Side-chain swaps in a minibinder against a Desulfosarcina capsid cement protein

The target was a capsid cement protein from Desulfosarcina: MQQRMDLNLVAGSALANHRLLKLSSGEAVYNTETSTDQPIGVSKLNVDVGGDVSIEPVNKPGTVEICAAGAISQDADVYAADDGKIQALPASAGTYRKIGIAMKAASGDGSIIEVLPYGYTDTTTVT

The starting minibinder: SYEEYEEEIEEVSLAELNLSDGATVEMRILWVEDDGELYALTVFEVFEGDDESYSSFLFRLEPQ

A model of the two together, with the target as the first chain:
């Protein structure tokens, strides 16, 4: 087993704050809407490619703040969207990665809301 | 099976955390596979008296 690594990773691309991240070749990049992506945490700062990004792990206790890709109702389940954002369950047919529950409403794309992570290894299929 | 990995992860993590007597912990692991590598994103929720905190580790696992 490799020795412990901190939750600071090299940014594989330019990253904004409050975004879901996934591993890509040992670096952090934006999580996407693709349901096979597994987010690991949320960025805590803006960072250029090659910089060190500090990450709040998705499986930590408590809430995290994540940028929404659109309107989300308070108490709604939220799902992975592109660019490391979150969204309400889309109406379009597809399989979506669950992230958690919105602790407050998001008014639209760019709103930063408090999310309680849960079910982030599950997906929901819309038919 | 991840059970053997979990035991080793807990042992290494607890040694690094160097917790005081009387502290208790709860361990949560998120397993992630990327580019043929297996990672364990491990979070320990730590309880010491009335205090709660957490510590986190990202392990890259080698084949057994």
């Amino acid at each position: 087993m490799q020795q412990r690594m901190d939750l600071n990773l090299v940014a594989g691309s330019a990253l904004a704050n409050h975004r879901l991240l996934k591993l890509s070749s040992g670096e952090a990049v934006y999580n996407t809407e693709t349901s096979t992506d597994q987010p690991i945490g949320v960025s805590k700062l803006n960072v250029d490619v090659g910089g060190d990004v500090s990450i709040e792990p998705v499986n930590k206790p408590g809430t995290v703040e994540i940028c929404a890709a659109g309107a989300i109702s308070q108490d709604a389940d939220v799902y992975a969207a592109d660019d490391g954002k979150i969204q309400a369950l889309p109406a379009s047919a597809g399989t979506y990665r669950k992230i958690g529950i919105a602790m407050k409403a998001a008014s639209g794309d760019g709103s930063i809301i408090e999310v309680l992570p849960y079910g982030y290894t599950d997906t929901t299929t819309v038919t | 099976s991840y059970e053997e990995y979990e035991e080793e992860i807990e042992e290494v993590s607890l040694a690094e955390l160097n917790l005081s007597d009387g502290a208790t912990v709860e361990m949560r692991i998120l397993w992630v596979e990327d580019d043929g590598e297996l990672y364990a994103l491990t979070v320990f929720e730590v309880f010491e008296g009335d205090d709660e905190s957490y510590s986190s580790f990202l392990f890259r696992l080698e084949p057994q």

All structures and binding effects described here were predicted by computation, and none was measured in a lab.

1. With S55A and S56A in place on the binder's third strand, predicted binding rose. S55 had lacked a steady partner, whereas A55 lay against target M5. A56 kept the serine's contact with target L7, added D6 and P57, and formed a main-chain hydrogen bond with M5. Binder E48 also gained a salt bridge to target R4, and binder E52 and S53 reached target Q2. Together the alanines probably helped the target's N-terminal segment settle along the strand. This variant became the parent.

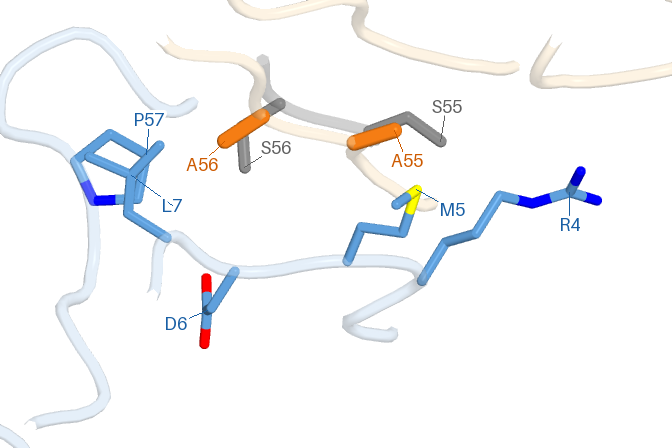
S55A and S56A beside target R4, M5, D6, L7 and P57, with old side chains gray, new ones orange and target residues blue. Here and below, any dashes link polar atoms that lie close in one sampled model; the discussion ignores those that don't recur across predictions.

2. After V43S and E48D, both on the second strand, the computed affinity was much lower. V43 had nestled against target P57, N59 and K60, while serine held only N59, hydrogen bonding to its backbone. D48 lost the salt bridge to target R4, perhaps because aspartate offers the same charge with less reach. Either loss could have mattered, and the parent stayed.

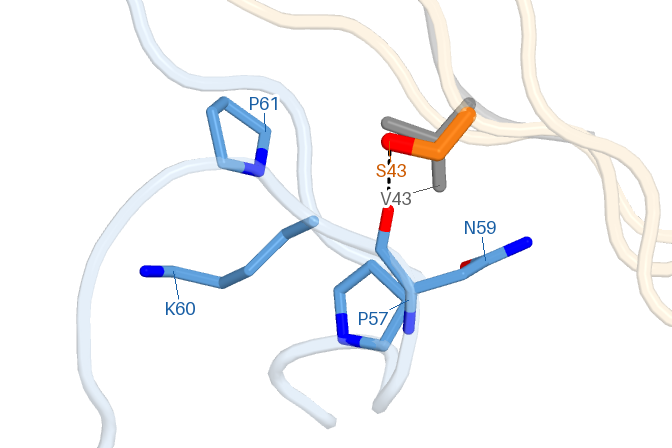
V43S with target P57, N59, K60 and P61.

3. This step tried Y39S, L41A and F57W. Predicted affinity worsened sharply, and the binder could not be placed reliably. In the parent, Y39 had covered target L23, F57 had touched target M5, and L41 on the second strand had sat among target L7, I40, P57 and N59. Shrinking binder positions 39 and 41 plausibly removed needed hydrophobic surface, though the bulky tryptophan may have contributed.

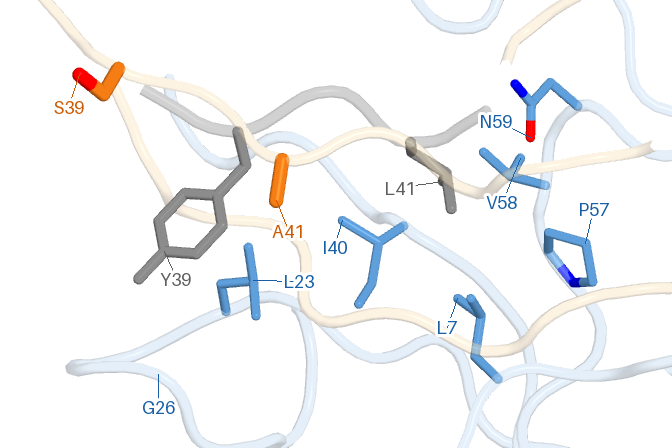
L41A and Y39S overlaid on the parent's pose, near target L7, L23, I40, P57 and N59.

4. The I29K and Y39Q variant was modelled as a far weaker binder, with no dependable position on the target. I29, on the first strand, had only grazed target N59, so lysine there may have disturbed the binder's own fold. Glutamine also removed the aromatic ring that had lain on target L23. Both explanations were tentative, and neither swap was kept.

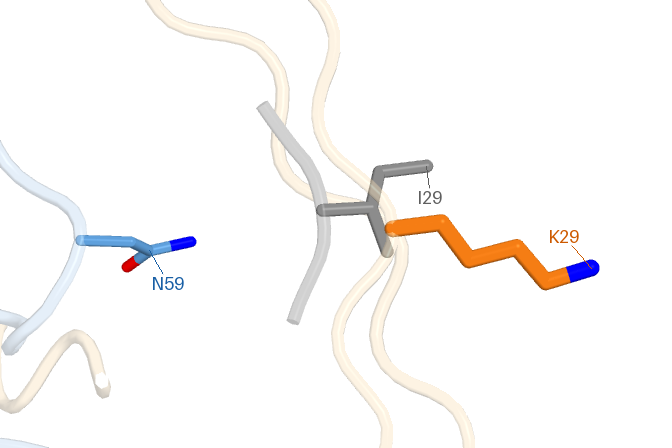
I29K superimposed on the parent's pose, beside target N59.

5. With V43S and Y54F in place, predicted binding fell. S43 again traded packing against target P57 and K60 for a hydrogen bond to the N59 backbone. On the third strand, F54 retained most of the tyrosine's contacts but lost those to target M5 and D6. Binder R28 also let go of target K60 and P61, and binder V32 left target I40. The pair was dropped.

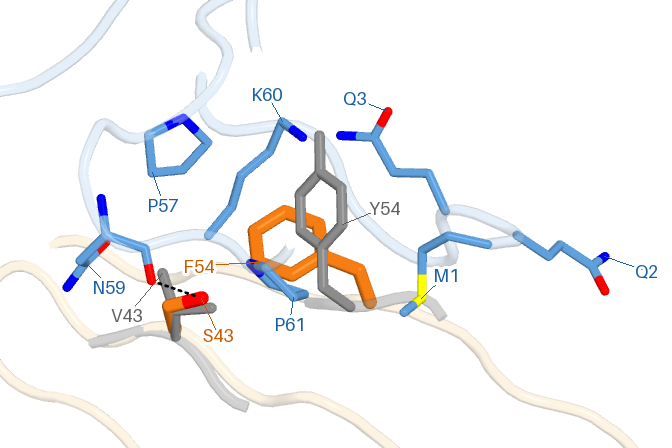
Y54F and V43S among target M1, Q2, Q3, P57, N59, K60 and P61.

6. After E3A and Y54F, the expected affinity was higher, and this became the parent. Binder position 3, in the first helix, had no steady target contact before or after. F54 lay against target M1, Q2, Q3, P57, K60 and P61 and kept main-chain bonds to Q2 and R4, while giving up the bonds to M5 and D6. The contacts did not clearly explain the gain, but the result made V43S the likelier liability in step 5.

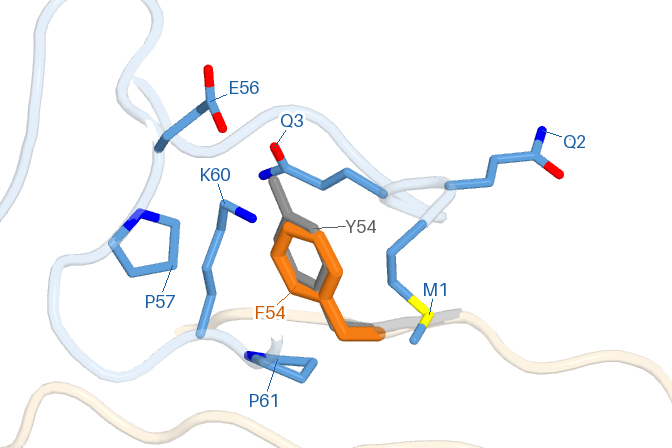
Y54F surrounded by target M1, Q2, Q3, E56, P57, K60 and P61.

7. Next came V46T, E48R and F54K. Computed affinity worsened greatly, and the binder adopted a different pose. K54 held none of the ring's contacts, T46 left target R4 and merely brushed L23, and R48 lost the salt bridge. Putting a positive charge opposite target R4 and another near target K60 probably introduced repulsion on top of the lost packing.

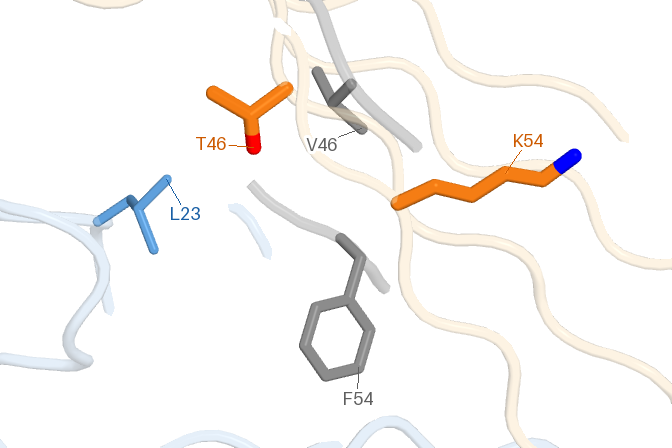
F54K and V46T with target L23, the old binder laid onto the new pose.

8. The N18D and F57Y variant, modelled with the target, seemed a weaker binder and was set aside. Binder position 18, in a loop, made no lasting contact in either form, and Y57 rested on target M5 as phenylalanine had. The contacts left this drop unexplained.

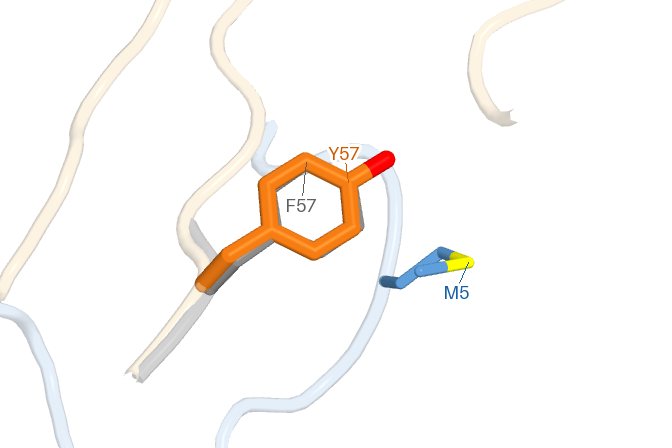
F57Y next to target M5.

9. With E45D and F57I in place, predicted binding stayed about level. D45 on the second strand still touched target P61, I57 still met target M5, and binder V32 picked up target L23. A shorter acid and a branched hydrophobe apparently served about as well in this combination, but the parent was retained.

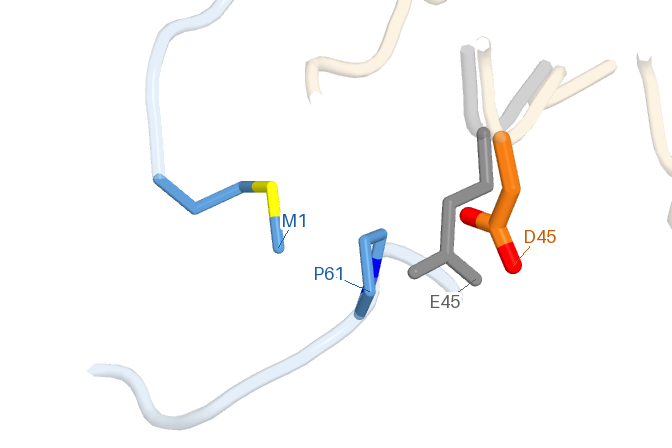
E45D with target M1 and P61.

10. After R28K and S53A, the modelled affinity was much lower. R28, on the first strand, had hydrogen bonded to the backbone of target N59 and leaned on P61, whereas K28 bonded to N59 only through its own main chain. S53, on the third strand, had touched target Q2 and hydrogen bonded to R4, and alanine did neither. The salt bridge from binder E48 vanished and binder F54 lost part of its hold on target M1 and Q2, suggesting a looser N-terminal segment.

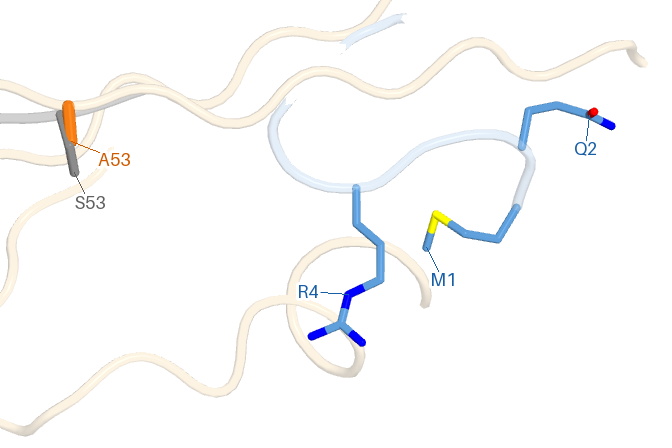
S53A beside target M1, Q2 and R4.

11. The swaps here were L19M, L41K and E52M. Predicted affinity worsened severely, and no trustworthy complex emerged. Binder L19, in a loop, had scarcely reached target R4, and binder E52 had touched target M1. L41K was the natural suspect, since it put a charge where leucine had packed against target I40 and P57, but it was not tested alone.

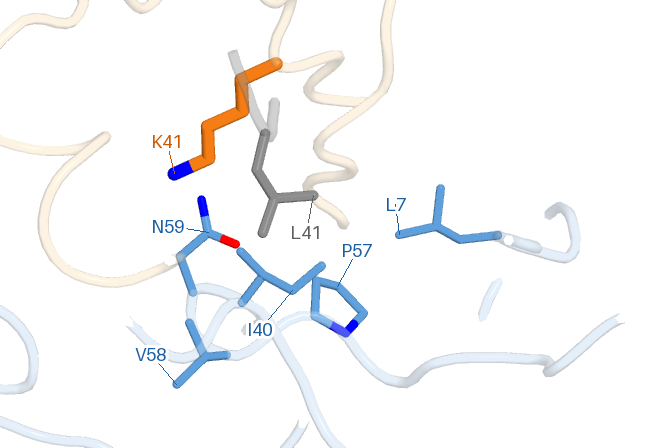
L41K laid onto the parent's pose, among target L7, I40, P57, V58 and N59.

12. The V43T and E48D variant came out as a much weaker binder in the prediction. Threonine, close to valine in shape, kept target P57 and N59 and bonded to the N59 backbone, but lost K60. D48 again failed to hold target R4, as did binder S53, and binder E52 left target M1. Both E48D variants had fallen further than the V43S variant of step 5, hinting that glutamate's length mattered.

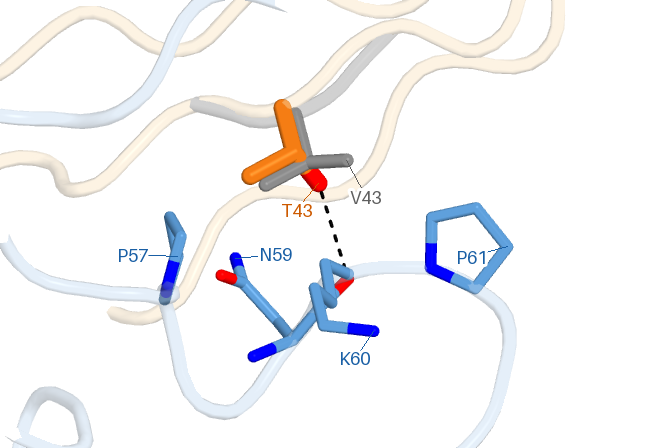
V43T alongside target P57, N59, K60 and P61.

13. With L41H and E45K in place, computed binding fell steeply. Histidine still contacted target I40 and P57 and added hydrogen bonds to N59 and the I40 backbone, while K45 stayed on target P61. However, binder S53 and A55 loosened on target R4, and binder A56 left target P57. The new bonds may not have repaid the cost of burying a polar ring, and lysine may have been unwelcome near target K60.

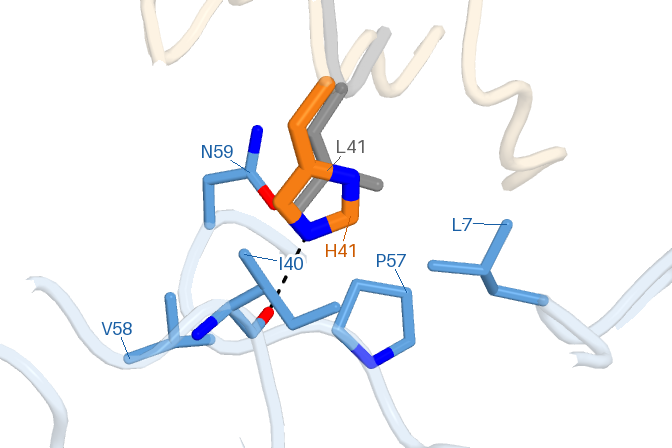
L41H with target L7, I40, P57, V58 and N59.

14. After R28M and Y39W, the predicted affinity was about the same, so the parent stood. W39 preserved the contact with target L23 and extended to G26, consistent with that patch suiting an aromatic ring. M28 lost target P61 and bonded to N59 through its own backbone, much as K28 had. That similarity pointed toward S53A as the costlier swap in step 10, although tryptophan could have masked a loss here.

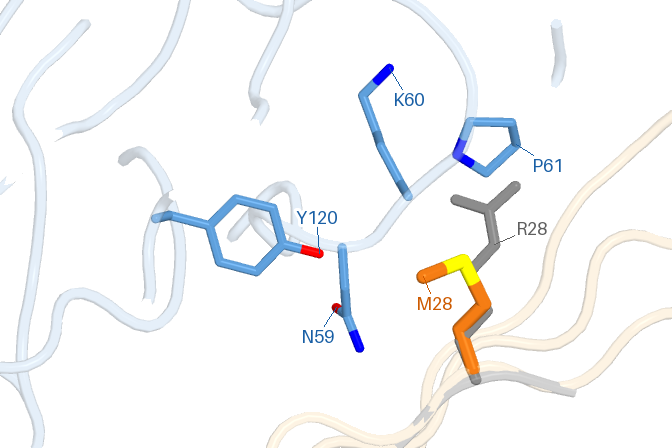
R28M near target N59, K60, P61 and Y120.

15. This step combined L41T, V46W and F57I. Expected affinity worsened markedly. T41 kept its main-chain bond to target N59 and touched L7, but no longer packed against I40 or P57. W46 moved from target R4 to Q3, I57 slipped off target M5, and binder E48 lost its salt bridge. Since F57I had been tolerated in step 9, the other swaps seemed more likely to blame.

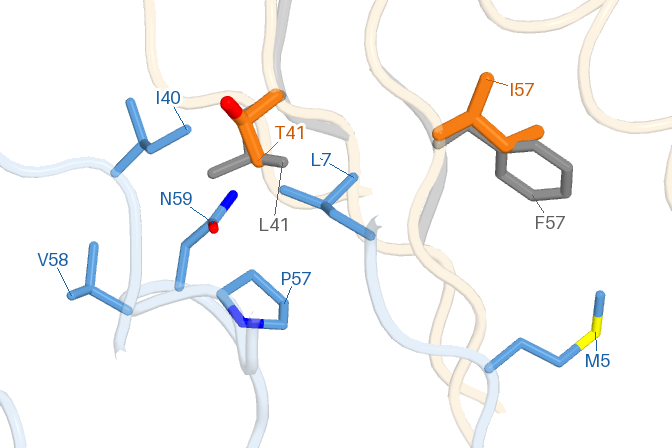
L41T and F57I among target M5, L7, I40, P57, V58 and N59.

16. The L30R, E52W and A56F variant, modelled in the complex, appeared to bind far more weakly. On the first strand, L30 had lain against target Q38 and Y120. Arginine kept Y120, lost Q38, and reached N59 and the P39 backbone, while neighbouring binder R28 lost its bond to target N59, possibly because the arginines crowded each other. W52 stayed on target M1 and bonded to Q2, and F56 added target Q3, M5 and K60, yet these extra contacts did not rescue the design.

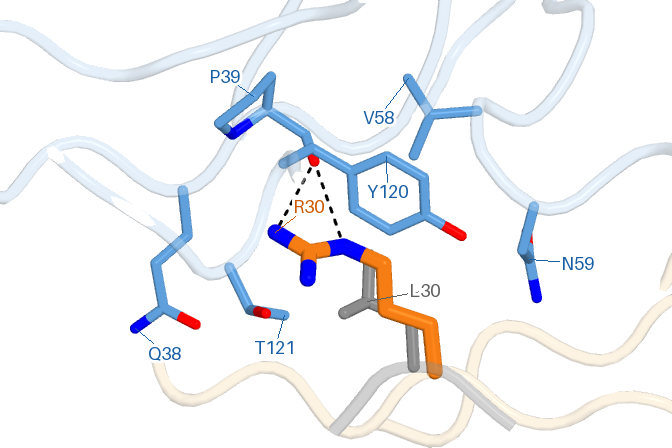
L30R with target Q38, P39, V58, N59, Y120 and T121.

17. With L19R and L41Q in place, predicted binding dropped a long way, and the binder's placement was uncertain. L19 had been marginal to target R4, whereas L41 had fitted against target I40, P57 and N59. Glutamine is roughly leucine's size but polar, so the result fitted a need for hydrophobic bulk there, without excluding harm from the loop swap.

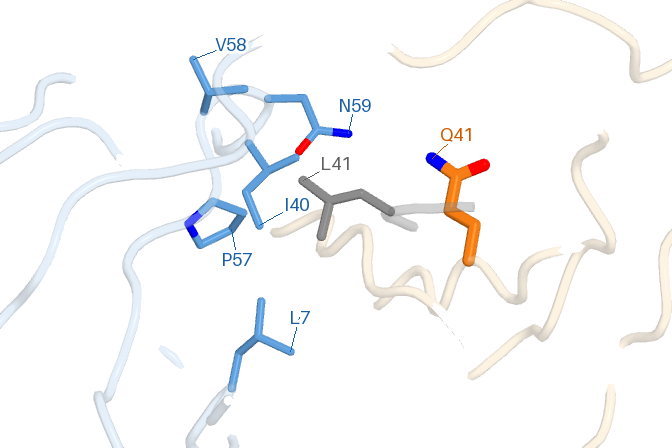
L41Q overlaid on the parent's pose, near target L7, I40, P57, V58 and N59.

18. After L30P and Y39R, the computed affinity was far lower, with no credible docked arrangement. Proline lacks the backbone NH used in strand pairing, so it may have distorted the first strand as well as removing leucine from target Q38 and Y120. Arginine put a charge where tyrosine had covered hydrophobic target L23. Either could have been enough.

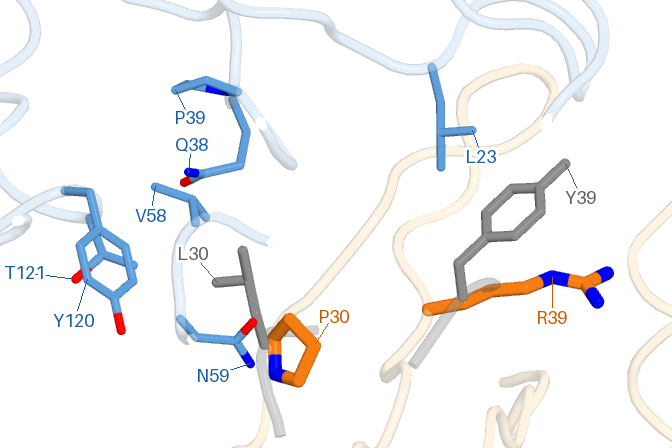
L30P and Y39R placed on the parent's pose, with target L23, Q38, P39, N59 and Y120.

19. Then came E52R, F54Y and A56Q, all on the third strand. Predicted affinity improved, and the swaps were kept. R52 touched target M1 as glutamate had. Y54 preserved the ring's packing and added a hydrogen bond to target Q3. Q56 retained target L7 and P57 while bonding to Q3 and the backbone of M5 and D6, and binder A55 regained target M5. Adding polar bonds without sacrificing packing probably secured the N-terminal segment, though no single swap could be credited.

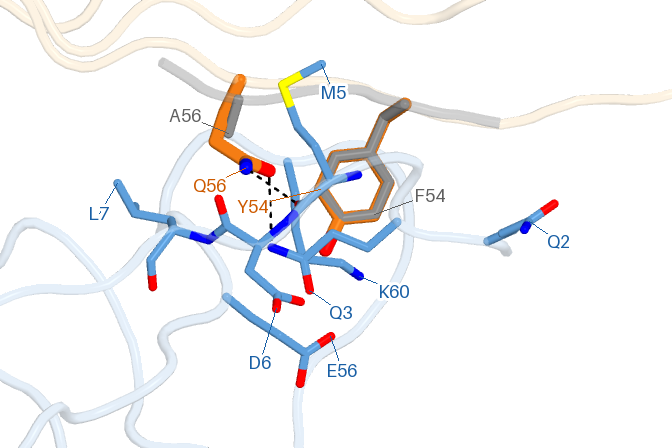
F54Y and A56Q beside target Q2, Q3, M5, D6, L7, E56 and K60.

The best design came from step 19 and was predicted to bind far better than the start. It carried E3A, E52R, S55A and S56Q, with position 54 back to tyrosine: SYAEYEEEIEEVSLAELNLSDGATVEMRILWVEDDGELYALTVFEVFEGDDRSYAQFLFRLEPQ

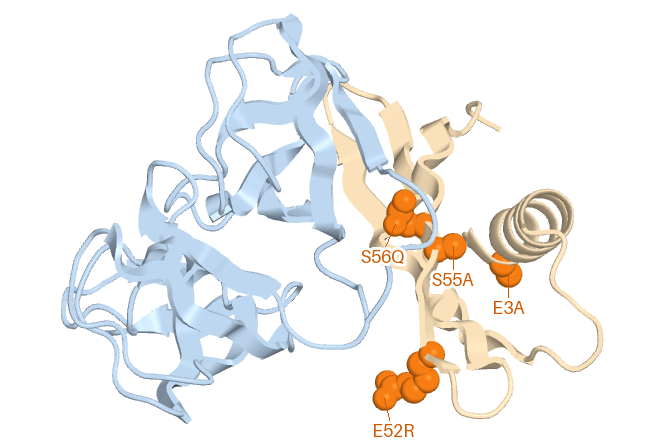
The whole final complex, with the target pale blue, the binder pale orange and side chains that differ from the start as orange spheres.

Overall, the predictions favored a binder sheet with a hydrophobic centre: L41 against target I40, P57 and N59, and V43 against target P57, N59 and K60. Around it, the better designs kept L30 on target Q38 and Y120, and an aromatic residue at 39 on target L23. They also held the target's N-terminal segment, using an aromatic ring at binder position 54, alanine at 55, alanine or glutamine at 56, and binder E48 and S53 to engage target R4. Binder positions 28, 45, 52 and 57 accepted some variation, depending on the accompanying swaps.

The predictions disfavored designs with small, polar or charged residues at binder position 41, a hydroxyl at 43, a shortened or reversed charge at 48, alanine at 53, a nonaromatic residue at 39 or 54, or arginine or proline at 30. Because swaps always came in groups, each of these preferences is an inference. New hydrogen bonds looked most useful when the existing packing survived alongside them.